Researcher: The target is a transcription regulator PadR N-terminal domain-containing protein from Actinomycetes.

Target sequence: MSIRNGLLALLAERPMYGYQLRAEFESRTGSTWPLNIGQVYTTLRRLERDGLVEGDEDPGPQAPAGGEGRGIVYRLTAAGHAAARNWWTKPVSRRTAGRDELAIKLALAVTEARR

Starting minibinder: SEKIERLLPAILKSDDAFDAVKAKYDKAVKDGSSSEIINSLSSSLYTLDDLSIKLQIEFMAEVEASN

Folding the sequences together gives this model.
Amino acid sequence: MSIRNGLLALLAERPMYGYQLRAEFESRTGSTWPLNIGQVYTTLRRLERDGLVEGDEDPGPQAPAGGEGRGIVYRLTAAGHAAARNWWTKPVSRRTAGRDELAIKLALAVTEARR
Amino acid sequence: SEKIERLLPAILKSDDAFDAVKAKYDKAVKDGSSSEIINSLSSSLYTLDDLSIKLQIEFMAEVEASN
């Protein structure tokens, strides 16, 4: 199932490294959808191709230690912010989308409200 | 909010009901059940989807108001 809209929604809250994005997604969805880092980067590459996300080298204090990963911080473009807002404003129809998209959306909505 | 606490379980219940009816619909199609049975199940899926959509609109409005 597509995790695309969930990742857009998280990046709309703040820019993140890929490993942070994976951890945040699993934390906010209660680990119901285990997400490997390869799925995250594959989705980010597609979002970049579509003009919704951009990545920058940013080897700051939160960057992966020891040079094992890449110090790339991801953020939404203006089009990415518009897509995230559109996703939030449109209800999920079970006739056109799977249960996973609705469940992810509800989980992200309630964990944002806790802040 | 009290509204969010009511709405979230209601959405989840309508979603569970949708899954149960969808399973019956899929089985009816696979088994070649009568068009009357299939149409009745299809009508139930539309009703549950409409309910879910209405509840989601109210839920998101309440989440927005709480932030």

Every structure and effect here is predicted, with no binding measurements involved. What do the binder substitutions L8V and D15E do in the first round?

Modeller: Predicted affinity decreases, so the starting design stays. In helix 1, Leu8 rests against target Leu106, whereas the shorter Val8 only grazes target Val110. Asp15 forms salt bridges with target Arg94 and Arg99, and Glu15 keeps only the first. Either substitution could be responsible.

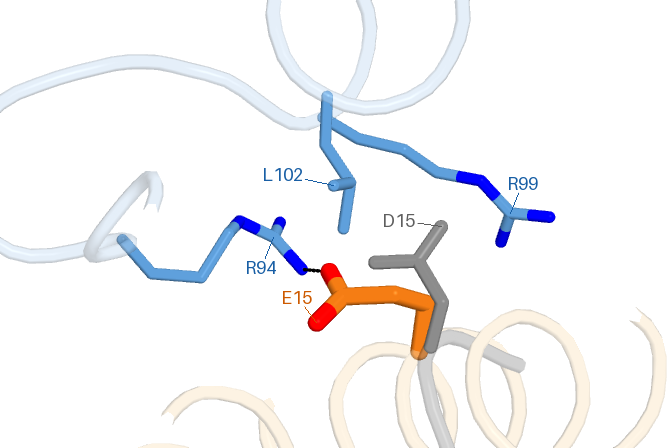
D15E beside target Arg94, Arg99 and Leu102, with the old side chain gray, the new one orange and target residues blue. These views use one predicted model apiece and draw its polar contacts as dashes; a bond that most other predictions lack is treated as absent in the text.

Researcher: What about Y46N and D49K in helix 2?

Modeller: They bring a large predicted loss. Tyr46 lies against target Arg95, while Asp49 pairs with that arginine and hydrogen-bonds to target Ser93 and the Arg94 backbone. The variant cannot be placed reliably, but a lysine facing these arginines would plausibly be repelled.

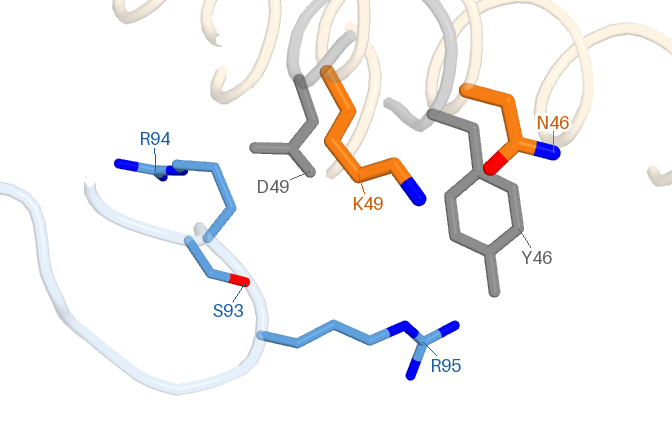
D49K and Y46N with target Ser93, Arg94 and Arg95.

Researcher: And D16E with D19W?

Modeller: That pair is predicted to be neutral and is not kept. Glu16 loses the salt bridge to target Arg99, as does binder Asp15. Trp19 lies against target Arg94 and Arg99 instead of pairing with their charges. New contacts may compensate: binder Ile11 and Leu12 reach target Leu102 and Leu106, respectively, and binder Asp49 bridges to Arg94.

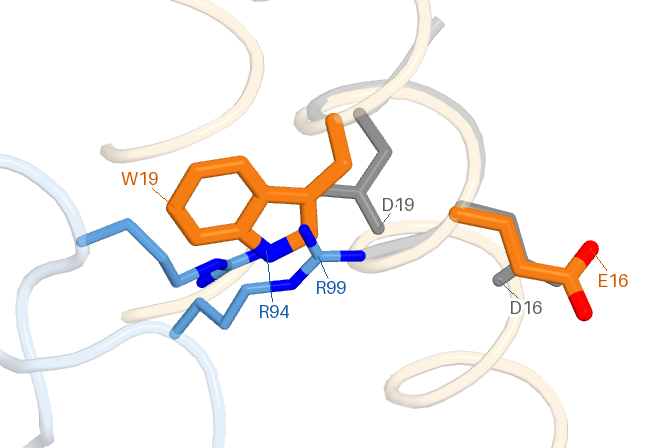
D19W and D16E with target Arg94 and Arg99.

Researcher: How does D15E fare alongside V63L?

Modeller: Predicted affinity increases, making this the current lead. Glu15 again keeps the salt bridge to target Arg94 and gives up the one to Arg99. In helix 2, Leu63 settles against target Ala109, which the shorter valine hardly reaches. D15E also appears in the first round's loss, so its partner seems to matter, though its own effect is not isolated.

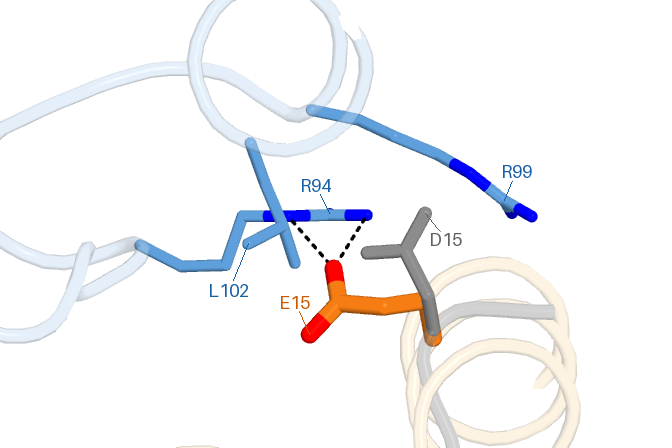
D15E with target Arg94, Arg99 and Leu102.

Researcher: From that lead, what do E15F and D49T do?

Modeller: The variant ranks worse. Phe15 spreads onto target Val92 and Gly98 but cannot form a salt bridge with Arg94. Thr49 touches target Arg95 without the aspartate's polar bonds, and binder Asp19 loses its bridge to target Arg99. The extra nonpolar contact apparently fails to repay those losses.

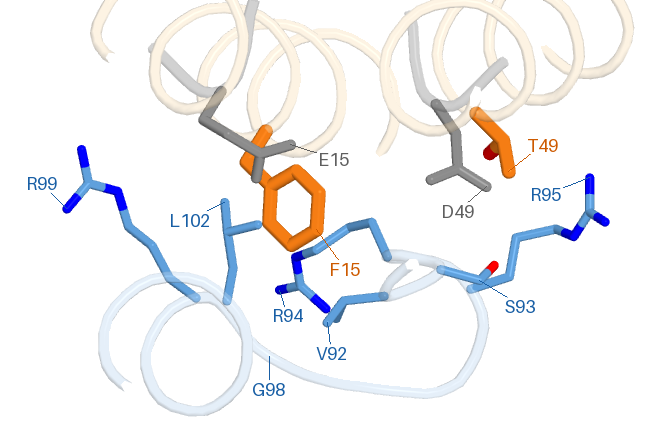
E15F and D49T with target Val92, Arg94, Arg95, Arg99 and Leu102.

Researcher: What happens with S14A and M60F?

Modeller: There is a predicted gain, and both join the current lead. Neither serine nor alanine at binder position 14 contacts the target consistently. Phe60 keeps methionine's contacts with target Trp88, Lys105 and Ala109 and adds Leu106. A rigid ring may fill this largely hydrophobic patch better, while alanine may stabilize helix 1.

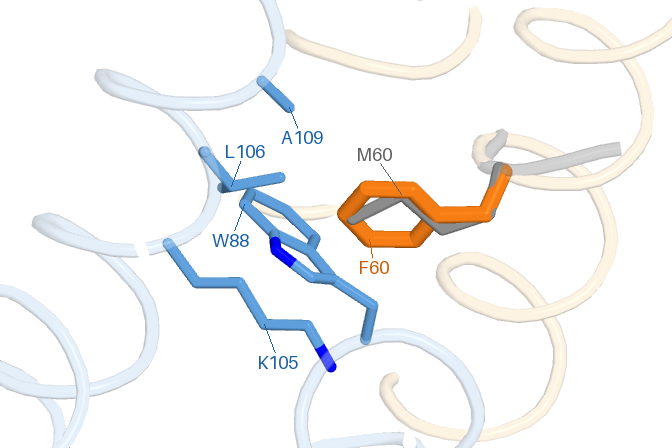
M60F with target Trp88, Lys105, Leu106 and Ala109.

Researcher: How about D16E and D19E?

Modeller: Predicted affinity is lower, although both charges are preserved. Glu19 still pairs with target Arg94 and Arg99, but Glu16 loses the aspartate's bridge to Arg99. Side-chain length may matter here, though D16E is tolerated beside D19W, so that lost bridge is an incomplete explanation.

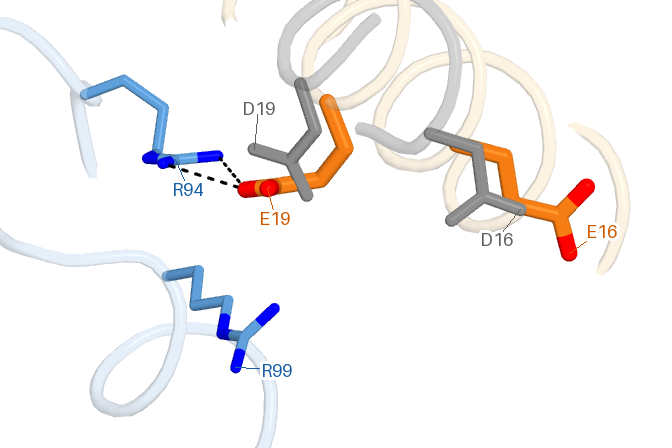
D19E and D16E with target Arg94 and Arg99.

Researcher: What comes of F18W with D50E?

Modeller: Predicted affinity is essentially unchanged, and the current lead stays. Trp18 leans on target Arg94 as Phe18 does, suggesting that either ring can serve. Glu50 drops the salt bridge that Asp50 makes with target Arg95, at no evident net cost in this pairing.

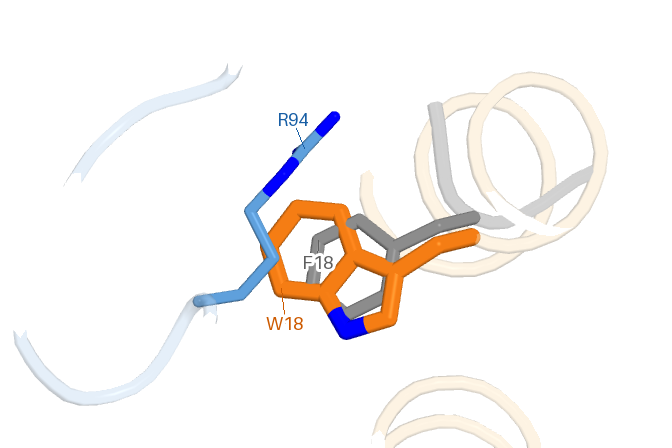
F18W with target Arg94.

Researcher: And F18Q with L63R?

Modeller: Predicted affinity decreases sharply. Gln18 still meets target Arg94, but without an aromatic face. Leu63 only brushes target Ala109 in the current lead, while Arg63 contacts target Trp88 and Ala109 and pairs with Glu112. However, binder Phe60 loses target Leu106 and Ala109. That disturbance, or the missing ring at position 18, may outweigh the new salt bridge.

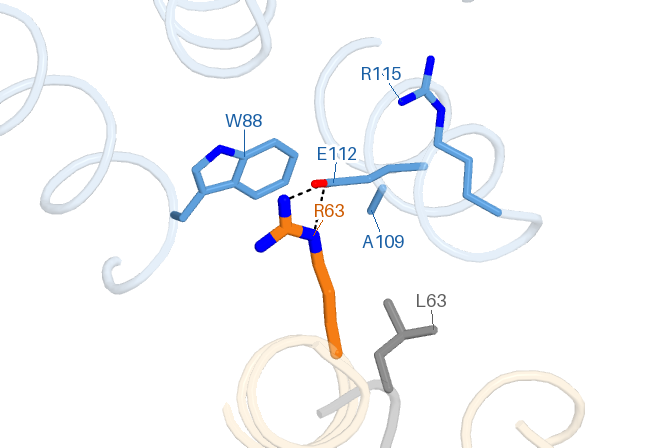
L63R with target Trp88, Ala109, Glu112 and Arg115.

Researcher: What do D19E and F60L give?

Modeller: A large predicted loss. Leu60 leaves the whole patch that Phe60 occupies and touches target Lys90 instead. Glu19 keeps the salt bridge to target Arg94 but not to Arg99. Emptying the hydrophobic patch is a likely cost, although D19E may contribute.

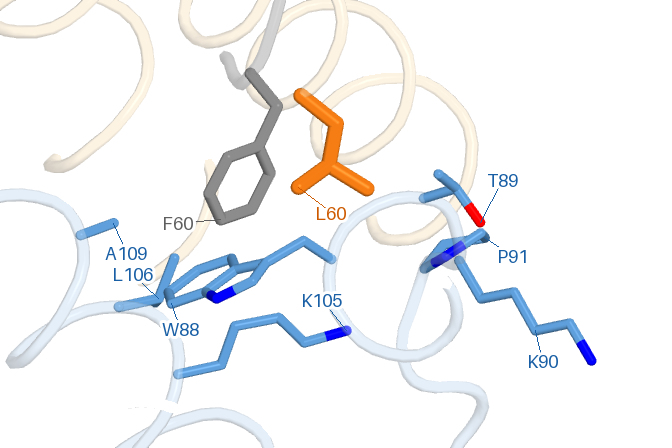
F60L with target Trp88, Lys90, Lys105, Leu106 and Ala109.

Researcher: How does the round with E15V and I53V turn out?

Modeller: It ranks far worse. Val15 retains contact with target Arg99 but loses Leu102 and the Arg94 salt bridge. In helix 2, Val53 keeps target Pro91 but no longer reaches Ser93. Both side chains shrink, which probably loosens the fit along the target loop.

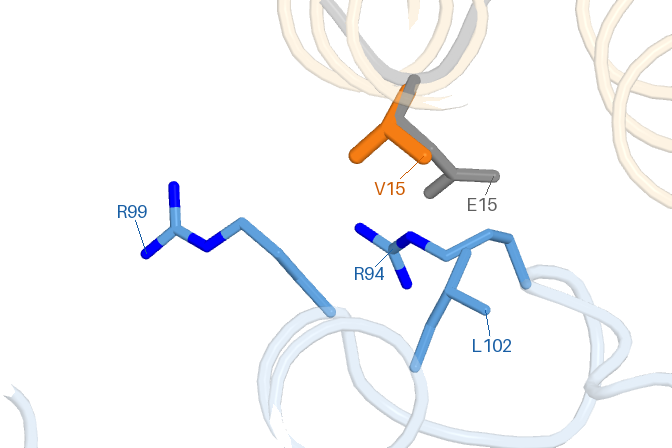
E15V with target Arg94, Arg99 and Leu102.

Researcher: What about F18Q and D19P?

Modeller: They are predicted to be strongly deleterious. They remove the ring against target Arg94 and the acid bridging Arg94 and Arg99. No dependable binding arrangement emerges, so new contacts are unknown. Proline lacks a backbone amide hydrogen and may also distort helix 1.

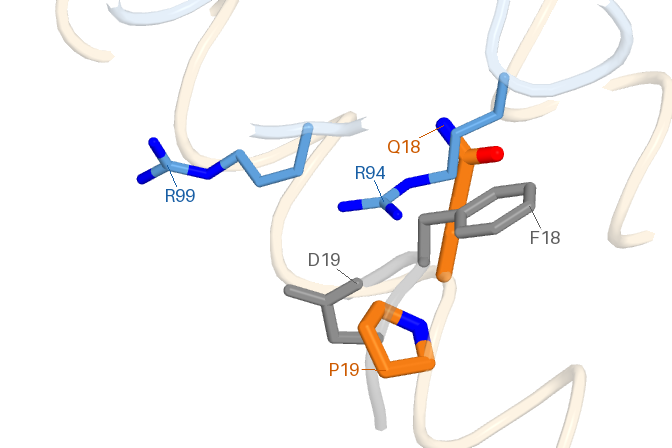
D19P and F18Q with target Arg94 and Arg99.

Researcher: And I11E together with I57T?

Modeller: Predicted affinity is lower. Ile11 sits against target Leu106 and Ile57 against target Pro91, whereas their replacements make only glancing contacts. Binder Asp50 also loses its bridge to target Arg95. Polar side chains seem poorly suited to the leucine and proline surfaces.

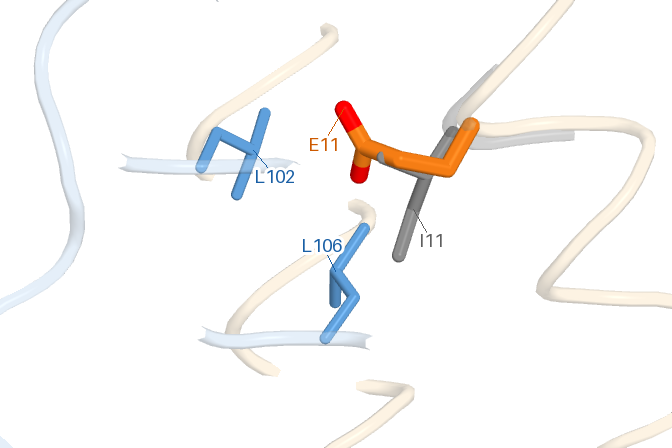
I11E with target Leu102 and Leu106.

Researcher: What follows from F18D and D19H?

Modeller: Predicted affinity is much lower. Asp18 replaces aromatic contact with a salt bridge to target Arg94, but His19 merely touches target Arg99, giving up both of Asp19's bridges. Binder Glu15 loses contact with Arg99 too. An acid moved one position along apparently cannot replace the original ring and acid.

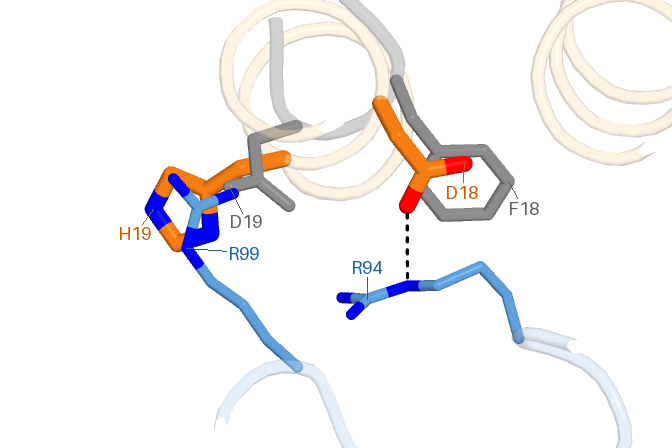
D19H and F18D with target Arg94 and Arg99.

Researcher: How do E2Y and P9K fare?

Modeller: They are predicted to be beneficial, and both enter the current lead. Neither helix 1 position has a persistent target contact before or after, so contacts do not explain the gain. Replacing proline might steady the helix, but that effect cannot be separated from E2Y.

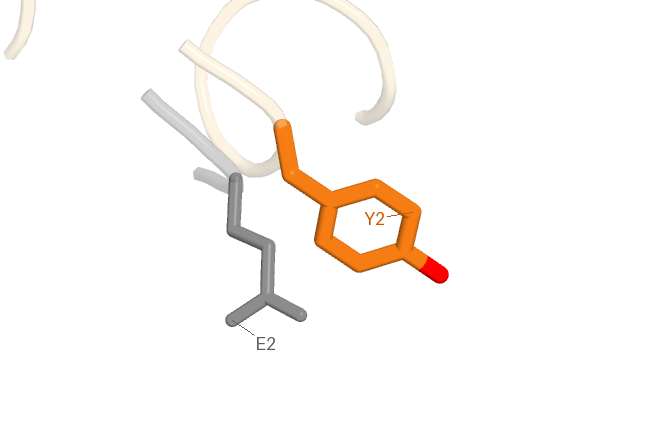
E2Y, with no target residue near enough to be drawn.

Researcher: On that background, what about D16A and F59Y?

Modeller: Predicted affinity decreases. Ala16 cannot keep the salt bridge to target Arg99, and binder Glu15 also loses touch with that arginine. Tyr59 meets target Leu106 as Phe59 does. The cost could come from the missing charge, a hydroxyl near a nonpolar surface, or both.

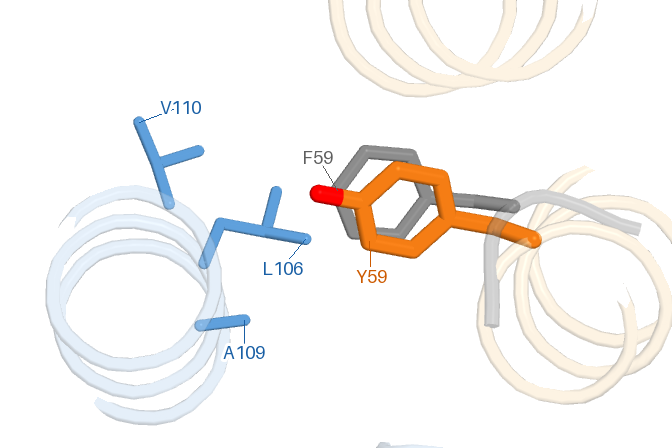
F59Y with target Leu106, Ala109 and Val110.

Researcher: What is the effect of D49S with F60W?

Modeller: The design ranks far worse. Ser49 only skims target Ser93, Arg94 and Arg95, losing the aspartate's hydrogen bonds and salt bridge. Trp60 keeps target Trp88, Lys105 and Ala109 but loses Leu106. The broken polar network is a plausible cause, and the bulkier ring may also fit less well.

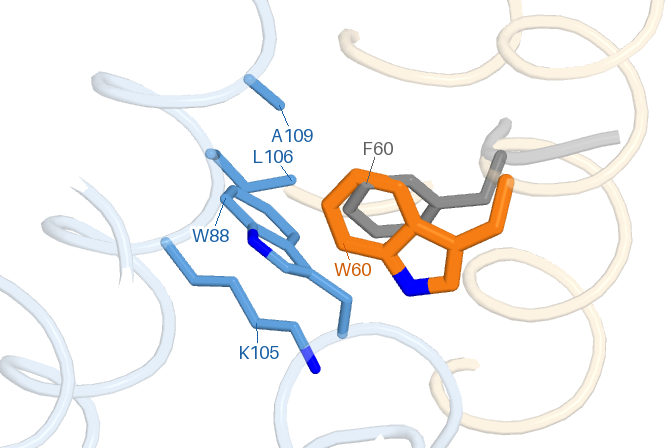
F60W with target Trp88, Lys105, Leu106 and Ala109.

Researcher: And F18P with Q56W?

Modeller: The predicted loss is large. Phe18 normally lies against target Arg94, while Gln56 contacts target Pro91 and Leu102 and hydrogen-bonds to the Val92 backbone. The variant's placement is too uncertain to read contacts from. Proline may disrupt helix 1, and tryptophan may be too bulky for glutamine's site.

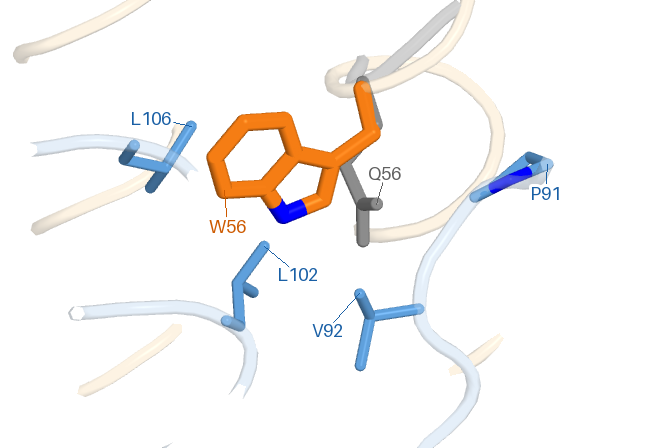
Q56W laid onto the earlier design's pose, with target Pro91, Val92, Leu102 and Leu106.

Researcher: What do E15Y and D49P do?

Modeller: Predicted affinity is lower. Tyr15 exchanges the salt bridge to target Arg94 for backbone hydrogen bonds involving target Arg94, Ala97 and Arg99. Pro49 loses the aspartate's polar network, scarcely reaches Arg94 and may bend helix 2. Binder Asp19 also loses its bridge to Arg99. The new bonds seem insufficient to compensate.

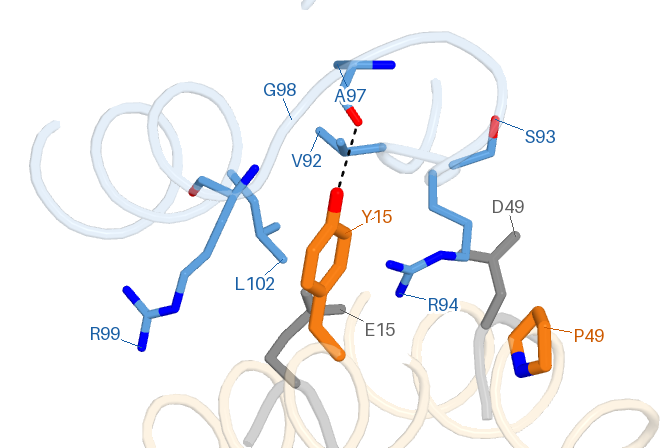
E15Y and D49P with target Ser93, Arg94, Ala97, Arg99 and Leu102.

Researcher: Which design ranks best overall?

Modeller: The one carrying E2Y, P9K, S14A, D15E, M60F and V63L. It ranks far better than the start, and its interface is predicted with confidence.

Its sequence: SYKIERLLKAILKAEDAFDAVKAKYDKAVKDGSSSEIINSLSSSLYTLDDLSIKLQIEFFAELEASN

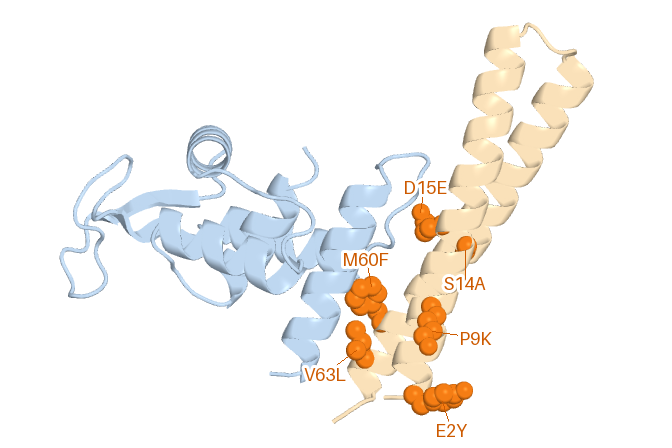
The whole final complex, with the target pale blue, the binder pale orange and side chains that differ from the start as orange spheres.

Researcher: What does this target want from a binder?

Modeller: The predictions favor acids facing target Arg94, Arg95 and Arg99, supplied by binder Glu15, Asp16, Asp19, Asp49 and Asp50. Asp49 also hydrogen-bonds to the target loop, and every pair that replaces it ranks worse. Some salt bridges appear dispensable, since the pairs containing D19W and D50E are neutral. Binder position 18 does best with an aromatic ring against Arg94.

They also favor hydrophobic cover for target Leu106 from binder Leu8, Ile11, Phe59 and Phe60, with phenylalanine at position 60 spanning to target Trp88 and Ala109. Along the loop, binder Ile53 and Ile57 cover target Pro91, and binder Gln56 offers an amide to the target Val92 backbone.

Because the substitutions come in pairs, these individual preferences remain inferences. On that basis, the predictions favor avoiding a positive charge at binder position 49, prolines within the contacting helices, and smaller or polar replacements at the hydrophobic contacts, even when a variant gains a salt bridge.